# Tuning a nanobody against a YwqK family antitoxin

The surface in question is a stretch of β-strands and adjoining loops, dotted with aromatic and charged side chains, on a YwqK family antitoxin from Rhodospirillales. The binder is a 118-residue nanobody.

Target sequence: MGLFEWIVLGQIMLLLYASNHITKQLGFIFEKLNEQTPIISIEDLVEREGLKYVKFTDIPLTGPAEGKDEDGFFVKRNYKDGKLNGVYEYYDNKGQLDSKRTYRNGELV

Starting nanobody: QVQLVESGGGLVQPGGSLRLSCAASGFTDGILLTNWYRQVPGQGLEWVTSIFESGNANYADSVKGRFTVSRDNPKSTVSLQMNSLKPEDTGVYYCMAVTFGPNGRKHWGQGTQVTVSS

Co-folded model of the target and the binder:
């Protein structure tokens, strides 16, 4: 195996390592951001073209939101890119968990 | 297409009983809350009772102990058992369903008449 082939293999391995390392760091950063993200109030959400946004923003919501629904009952919703994604919890008038659903890309699972 | 259909209304004497039904069809997200309202002549809509998906029920003070709301999940129906009926219970009874989803959509039935008279 010549010097040229050794150098090429070395560079390929470095690129694969860097790509894998970056992917792991992005996953860790997203996890930390989710832990520190404030809970958004349902009352602060608006809908535009079928996607949920925090009012006065241009970026579709990713993350949890909670608050009273139209009937005054407490809900917890999870969004990704403005669509329901994850667990949706509905609480009764005594503040206890009544029911839940799981969504993916805005659709019930 | 989603649909709610009330049935079981009619004429009954004071002290009698009626059983109303609310049959639901076409609800893909499921129904998390079913309400019963009544429209008494000369008044707006009055909330009567609610039942959650879990079966937890709540009643207006005017009907507690006389009315019982229940679910039959296999049949997608909610029933309202009305006992010890009074002339004040006369009105059009509507069911209203609240669904899961991004906007908590409300769906109304067409109503069923209940008349309590001698």
């Amino acid at each position: 195996m010549g010097l040229f082939e050794w150098i090429v293999l070395g560079q390929i391995m470095l690129l694969l390592y860097a790509s894998n390392h970056i992917t792991k760091q992005l996953g860790f950063i997203f996890e930390k951001l989710n832990e520190q993200t404030p809970i958004i109030s349902i009352e602060d959400l608006v809908e535009r073209e079928g996607l949920k946004y925090v009012k006065f923003t241009d970026i579709p919501l990713t993350g949890p939101a909670e608050g009273k629904d139209e009937d005054g009952f407490f809900v917890k919703r999870n969004y990704k890119d403005g669509k329901l994604n994850g667990v949706y919890e509905y609480y009764d008038n005594k503040g206890q968990l009544d029911s839940k659903r799981t969504y993916r890309n805005g659709e019930l699972v | 297409q989603v649909q709610l259909v009330e049935s079981g209304g009619g004429l009954v004497q004071p002290g009698g009983s009626l059983r109303l039904s609310c049959a639901a069809s076409g609800f893909t997200d499921g129904i998390l809350l079913t309400n019963w309202y009544r429209q008494v002549p000369g008044q707006g809509l009055e909330w009567v009772t609610s039942i959650f998906e879990s079966g937890n029920a709540n009643y207006a003070d005017s009907v507690k102990g006389r009315f019982t709301v229940s679910r039959d999940n296999p049949k997608s129906t909610v029933s309202l058992q009305m006992n010890s009926l009074k002339p004040e219970d006369t009105g059009v009874y509507y069911c209203m369903a609240v669904t899961f989803g991004p906007n908590g959509r409300k769906h109304w039935g067409q109503g069923t008449q209940v008349t309590v008279s001698s």

All structures and binding changes here are computed, and none is confirmed by measurement. Numbering is sequential along each chain, not by an antibody scheme. Each mutant is compared with its parent, the best design so far.

## 1. Leu32Ile

Problem: Leu32 sits in CDR1 of a starting design with no reliable pose. Is predicted binding impaired by Leu32Ile?

Solution: Not at all; it's enhanced, and this mutant becomes the parent. Ile32 rests against the target's Tyr90, whose ring may suit a branched hydrophobic neighbor.

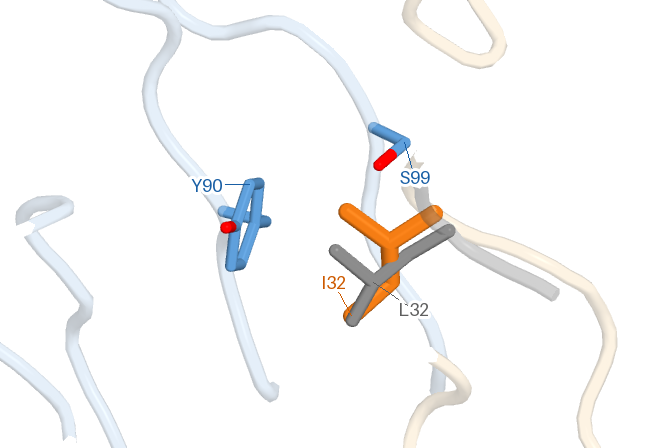
Leu32Ile near Tyr90 and Ser99, with the old side chain gray, the new one orange and target residues blue. Only one of the repeated predictions is pictured each time, with dashes for its possible hydrogen bonds; the text goes by what most predictions agree on, which may be fewer bonds.

## 2. Gly101Ala

Problem: In CDR3, Gly101's backbone hydrogen-bonds to the target's Tyr103. In what direction, if any, would Gly101Ala move predicted binding?

Solution: It stays about level, so the parent stands. Ala101 only grazes Tyr103 and neighboring hydrogen bonds disappear, but the binder's Arg105 gains a salt bridge to the target's Asp69, perhaps compensating.

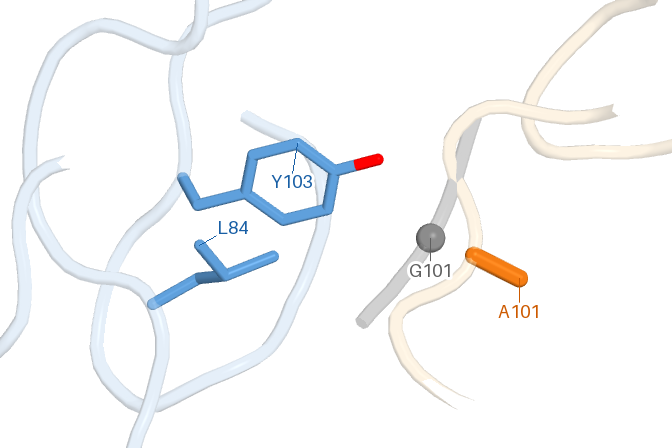
Gly101Ala with the target's Leu84 and Tyr103.

## 3. Asp29Phe

Problem: CDR1's Asp29 hydrogen-bonds to the target's Tyr103 and, through its backbone, Arg101. Is Asp29Phe predicted to improve on the parent?

Solution: No, it's a step backward, with no dependable pose. A phenyl ring cannot replace the carboxylate's hydrogen bond, which may explain the loss.

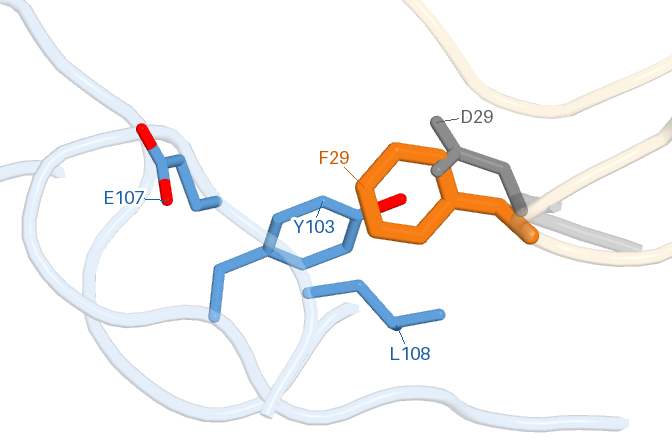
Asp29Phe laid onto the parent's pose, near the target's Tyr103, Glu107 and Leu108.

## 4. Leu33Pro

Problem: Leu33, in CDR1, leans on the target's Phe73. Is predicted binding impaired by Leu33Pro?

Solution: Yes, impaired, and the pose becomes uncertain. Proline probably shortens the hydrophobic reach while constraining the backbone.

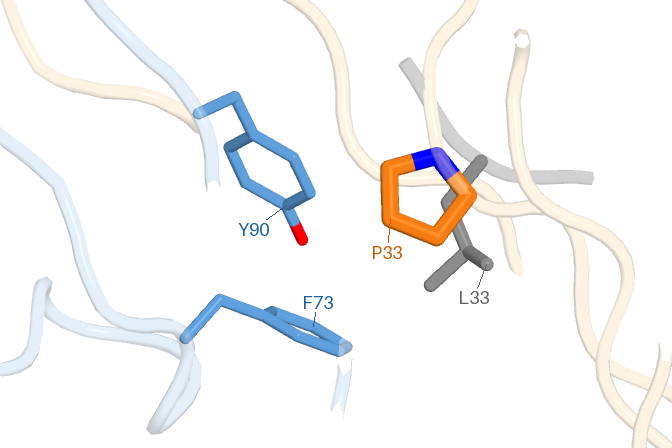
Leu33Pro with the target's Phe73 and Tyr90.

## 5. Val98Leu

Problem: CDR3's Val98 just brushes the target's Asp71. Which way would Val98Leu move predicted binding?

Solution: Upward, giving a new parent. Leu98 and the binder's Leu33 both meet the target's Tyr90, while the binder's Phe100 leaves it. The longer side chain seems to fit this aromatic patch better.

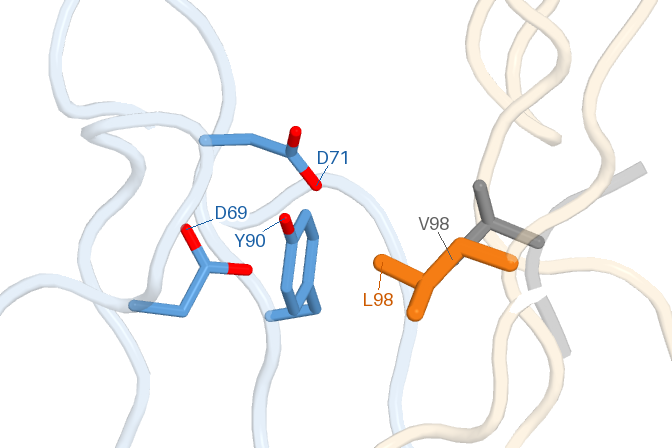
Val98Leu with the target's Asp69, Asp71 and Tyr90.

## 6. Asn103Pro

Problem: Asn103, in CDR3, hydrogen-bonds to the target's Glu47 and Lys52. Is Asn103Pro predicted to be an improvement?

Solution: No, a step backward. Pro103 holds no lasting contact. An amide can both donate and accept hydrogen bonds, which likely suits this oppositely charged pair.

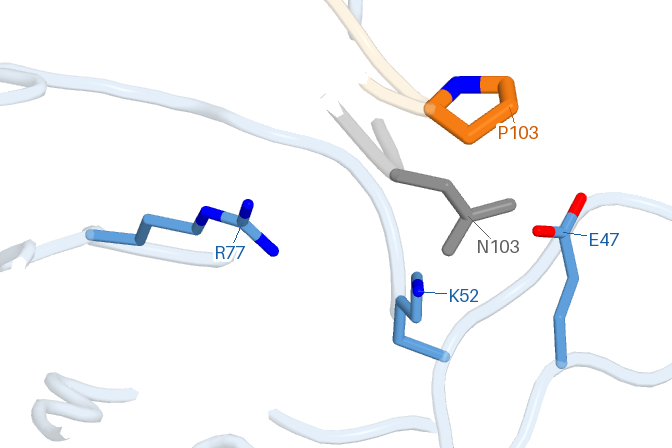
Asn103Pro with the target's Glu47, Lys52 and Arg77.

## 7. Lys106Leu

Problem: CDR3's Lys106 forms salt bridges with the target's Glu70 and Asp71. Is predicted binding impaired by Lys106Leu?

Solution: Yes, severely. Leu106 hardly reaches Asp71, and both bridges vanish. This acidic loop apparently favors a positive partner.

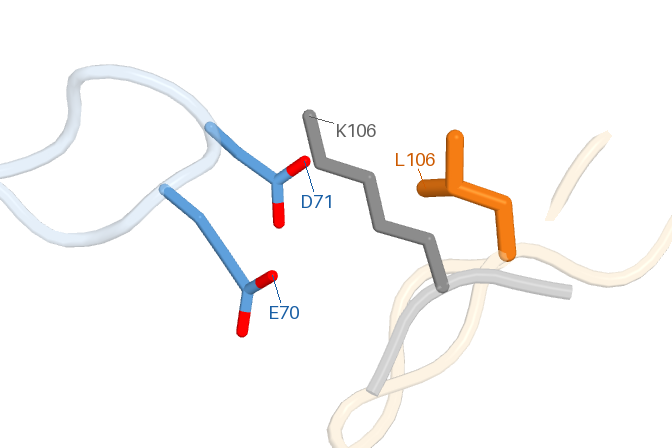
Lys106Leu with the target's Glu70 and Asp71.

## 8. Pro102Ala

Problem: The backbone of CDR3's Pro102 hydrogen-bonds to the target's Lys52. In what direction, if any, would Pro102Ala move predicted binding?

Solution: Downward. Ala102 keeps that bond, so the contacts don't explain the drop. Proline may help by stiffening the loop.

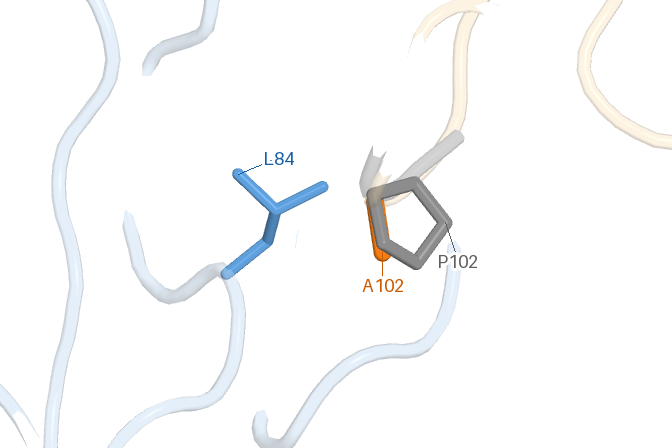
Pro102Ala with the target's Leu84.

## 9. Ser54Arg

Problem: In CDR2, Ser54 hydrogen-bonds to the target's Asp98 through both backbone and side chain. Is Ser54Arg predicted to beat the parent?

Solution: No, it's a long step backward. Arg54 keeps the backbone bond and reaches the target's Gln96 and Leu97, but loses the side-chain bond to Asp98. Its bulk probably disturbs the fit, since the binder's CDR3 also loses contacts.

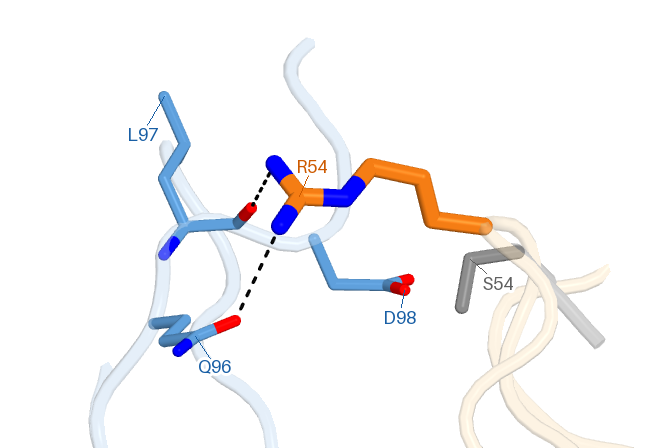
Ser54Arg with the target's Gln96, Leu97 and Asp98.

## 10. Gly104Glu

Problem: CDR3's Gly104 lightly touches the target's Arg77 and Tyr88. Is predicted binding impaired by Gly104Glu?

Solution: Not at all; it's enhanced, and the replacement is carried forward. Glu104 forms a salt bridge with Arg77 and both hydrogen-bonds to and lies against Tyr88. These gains seem to outweigh repulsion from the target's nearby Asp69.

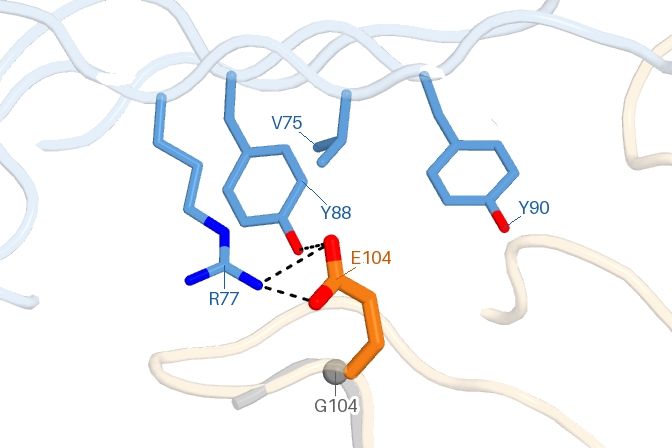
Gly104Glu with the target's Val75, Arg77, Tyr88 and Tyr90.

## 11. Ser54Tyr

Problem: The parent's Ser54 still holds the target's Asp98 by backbone and hydroxyl. Which way would Ser54Tyr move predicted binding?

Solution: Sharply downward. Tyr54 presses against Asp98 and keeps only the backbone bond. As with arginine, a large side chain seems a poor substitute for a short, well-placed hydroxyl.

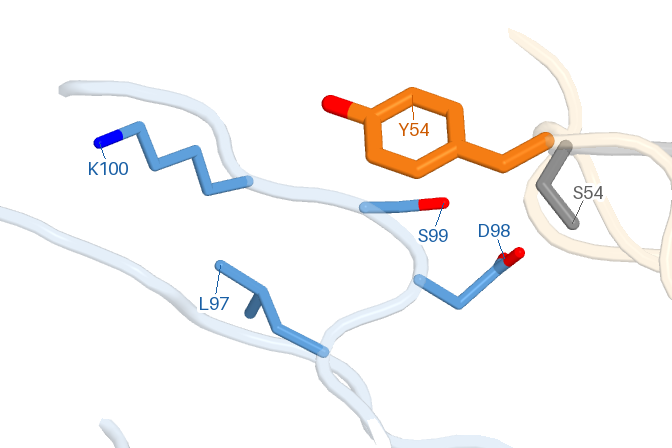
Ser54Tyr with the target's Leu97, Asp98, Ser99 and Lys100.

## 12. Leu98Tyr

Problem: The binder's Leu98 sits against the target's Tyr90. Is Leu98Tyr predicted to be an improvement?

Solution: No, it falls far behind. Tyr98 still touches Tyr90, and the contacts offer no clear cause. Perhaps valine underfills this space and tyrosine overfills it.

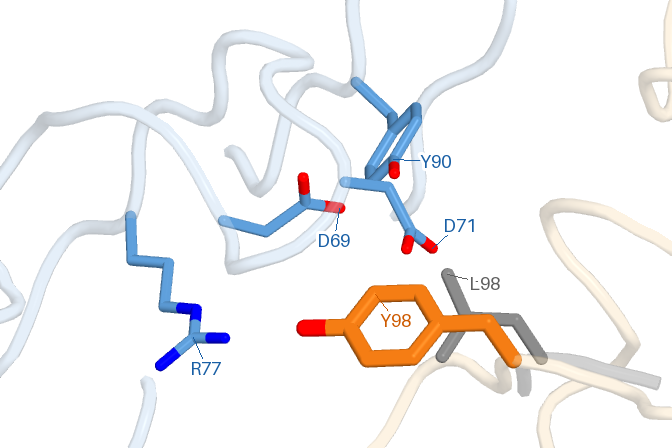
Leu98Tyr with the target's Asp69, Asp71, Arg77 and Tyr90.

## 13. Glu53Gln

Problem: CDR2's Glu53 has a salt bridge to the target's Arg101, a backbone hydrogen bond to Asp98 and contact with Ser99. Is predicted binding impaired by Glu53Gln?

Solution: No, it's roughly preserved, and the parent stays. Gln53 loses only the bridge, while elsewhere CDR1 gains packing and CDR3 loses hydrogen bonds. The negative charge looks dispensable.

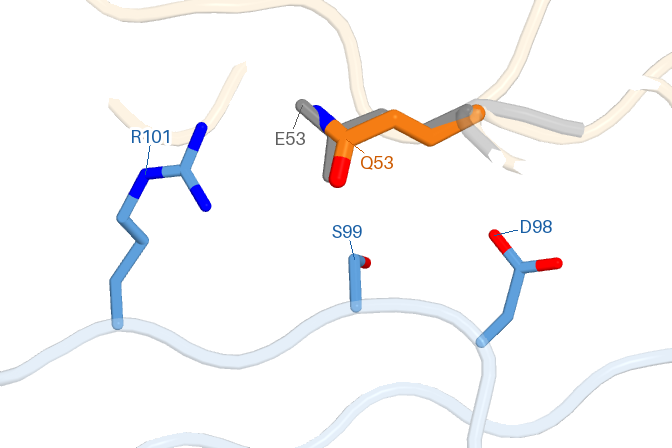
Glu53Gln with the target's Asp98, Ser99 and Arg101.

## 14. Gly30Ser

Problem: CDR1's Gly30 skims the target's Arg101. In what direction, if any, would Gly30Ser move predicted binding?

Solution: Steeply downward, leaving no reliable pose. So faint a contact explains little; the loop may need a backbone shape that glycine adopts most easily.

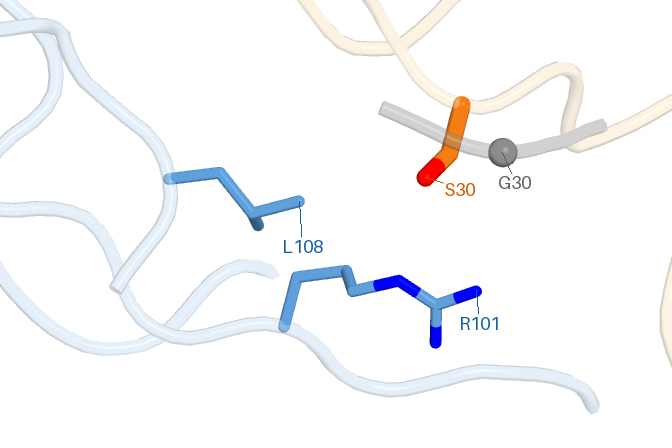
Gly30Ser with the target's Arg101 and Leu108.

## 15. Glu104Met

Problem: The binder's Glu104 pairs with the target's Arg77 and Tyr88, close to Asp69. Is Glu104Met predicted to improve on the parent?

Solution: No, it's a large step backward. Met104 lies against the target's Arg77, Tyr88 and Tyr90 but makes neither salt bridge nor hydrogen bond. Glutamate's advantage thus appears to come from polar chemistry more than from filling space.

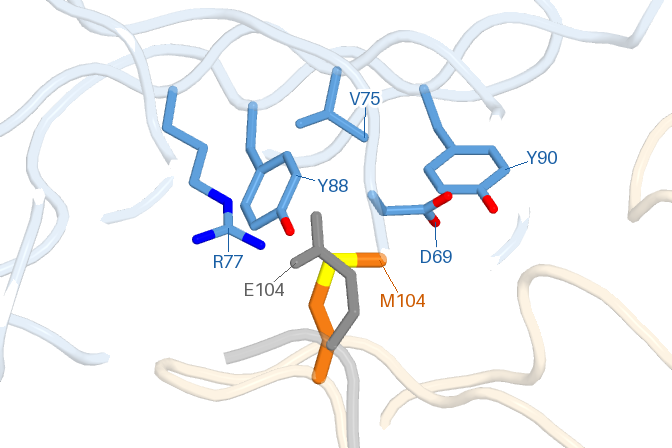
Glu104Met with the target's Asp69, Val75, Arg77, Tyr88 and Tyr90.

## 16. Phe100Gly

Problem: CDR3's Phe100 nestles against the target's Tyr88, Ser99 and Arg101. Is predicted binding impaired by Phe100Gly?

Solution: Yes, heavily, and no trustworthy pose remains. Removing the ring probably empties a central packing site and loosens the loop.

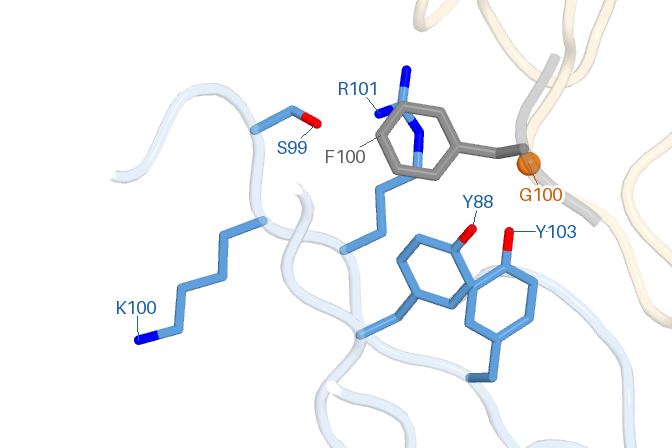
Phe100Gly with the target's Tyr88, Ser99, Lys100, Arg101 and Tyr103.

## 17. Glu53Lys

Problem: The parent's Glu53 contacts the target's Asp98 and Ser99 and bridges to Arg101. Which way would Glu53Lys move predicted binding?

Solution: Far downward, with no settled pose. Neutral glutamine is tolerated, so the likely trouble is placing a positive charge beside Arg101.

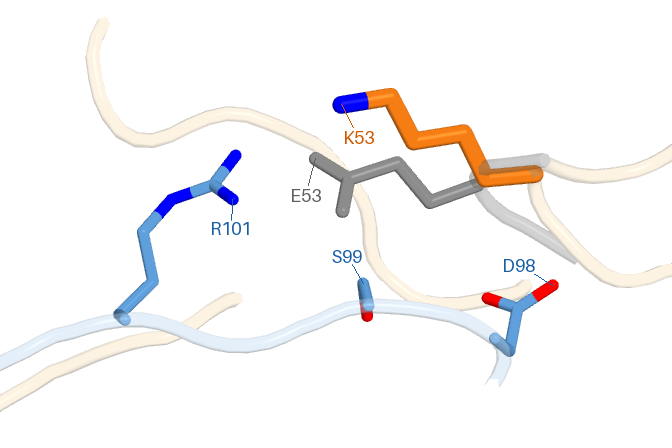
Glu53Lys with the target's Asp98, Ser99 and Arg101.

## 18. Glu53His

Problem: The binder's Glu53 again starts beside the target's Asp98, Ser99 and Arg101. Is Glu53His predicted to be an improvement?

Solution: No, a step backward. His53 keeps the Asp98 and Ser99 contacts and loses the salt bridge. Glutamine does the same without penalty, so the contacts leave this unexplained; the ring may fit less well.

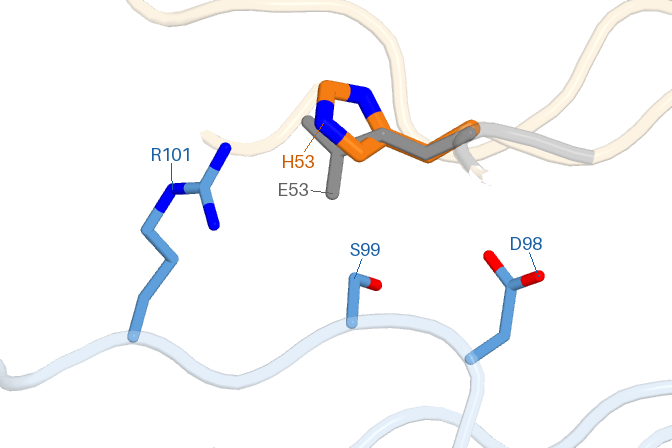
Glu53His with the target's Asp98, Ser99 and Arg101.

## 19. Phe100Tyr

Problem: The binder's Phe100 rests on the target's Tyr88, Ser99 and Arg101. Is predicted binding impaired by Phe100Tyr?

Solution: Not at all; it's enhanced, and the replacement is kept. Tyr100 retains Tyr88 and Arg101, reaches the target's Leu108 and hydrogen-bonds to Ser99, while CDR1 gains packing. The hydroxyl plausibly adds a polar anchor without sacrificing the ring.

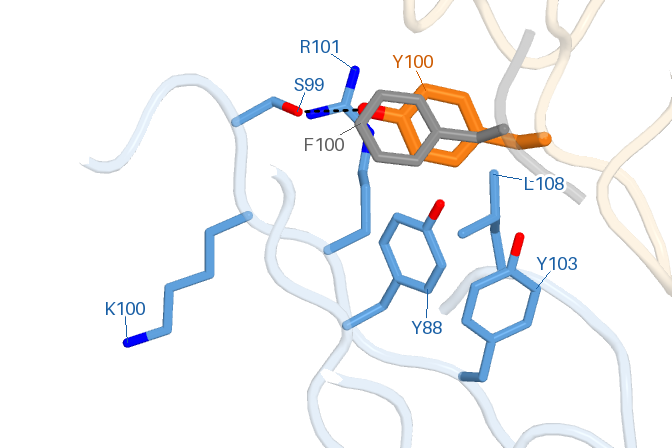
Phe100Tyr with the target's Tyr88, Ser99, Lys100, Arg101, Tyr103 and Leu108.

## What this target wants

The best design is Leu32Ile/Val98Leu/Phe100Tyr/Gly104Glu. It has a confidently modelled interface and is predicted to bind far better than the start.

Final nanobody: QVQLVESGGGLVQPGGSLRLSCAASGFTDGIILTNWYRQVPGQGLEWVTSIFESGNANYADSVKGRFTVSRDNPKSTVSLQMNSLKPEDTGVYYCMALTYGPNERKHWGQGTQVTVSS

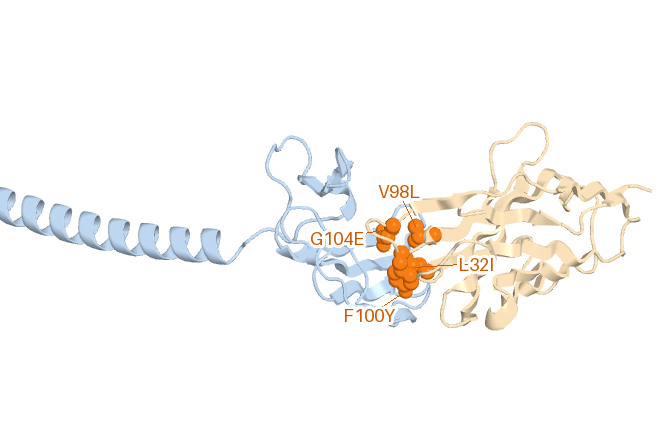
The final complex, with the target pale blue, the binder pale orange and side chains that differ from the start as orange spheres.

The predictions favor well-sized hydrophobic side chains over the target's Phe73, Tyr88 and Tyr90, supplied by the binder's Ile32, Leu33 and Leu98. At binder position 100 they favor an aromatic ring, preferably tyrosine, which also bonds to the target's Ser99.

Around that core, they favor matched polar partners: the binder's Glu104 for the target's Arg77 and Tyr88, Lys106 for Glu70 and Asp71, Asn103 for Glu47, and a small Ser54 for Asp98. Binder position 53 accepts glutamate or glutamine.

They disfavor bulk at binder position 54, tyrosine at 98, lysine or histidine at 53, proline at 33 or 103, and hydrophobic replacements at 29, 104 or 106. The binder's Gly30 and Pro102 also look worth keeping, possibly for loop shape.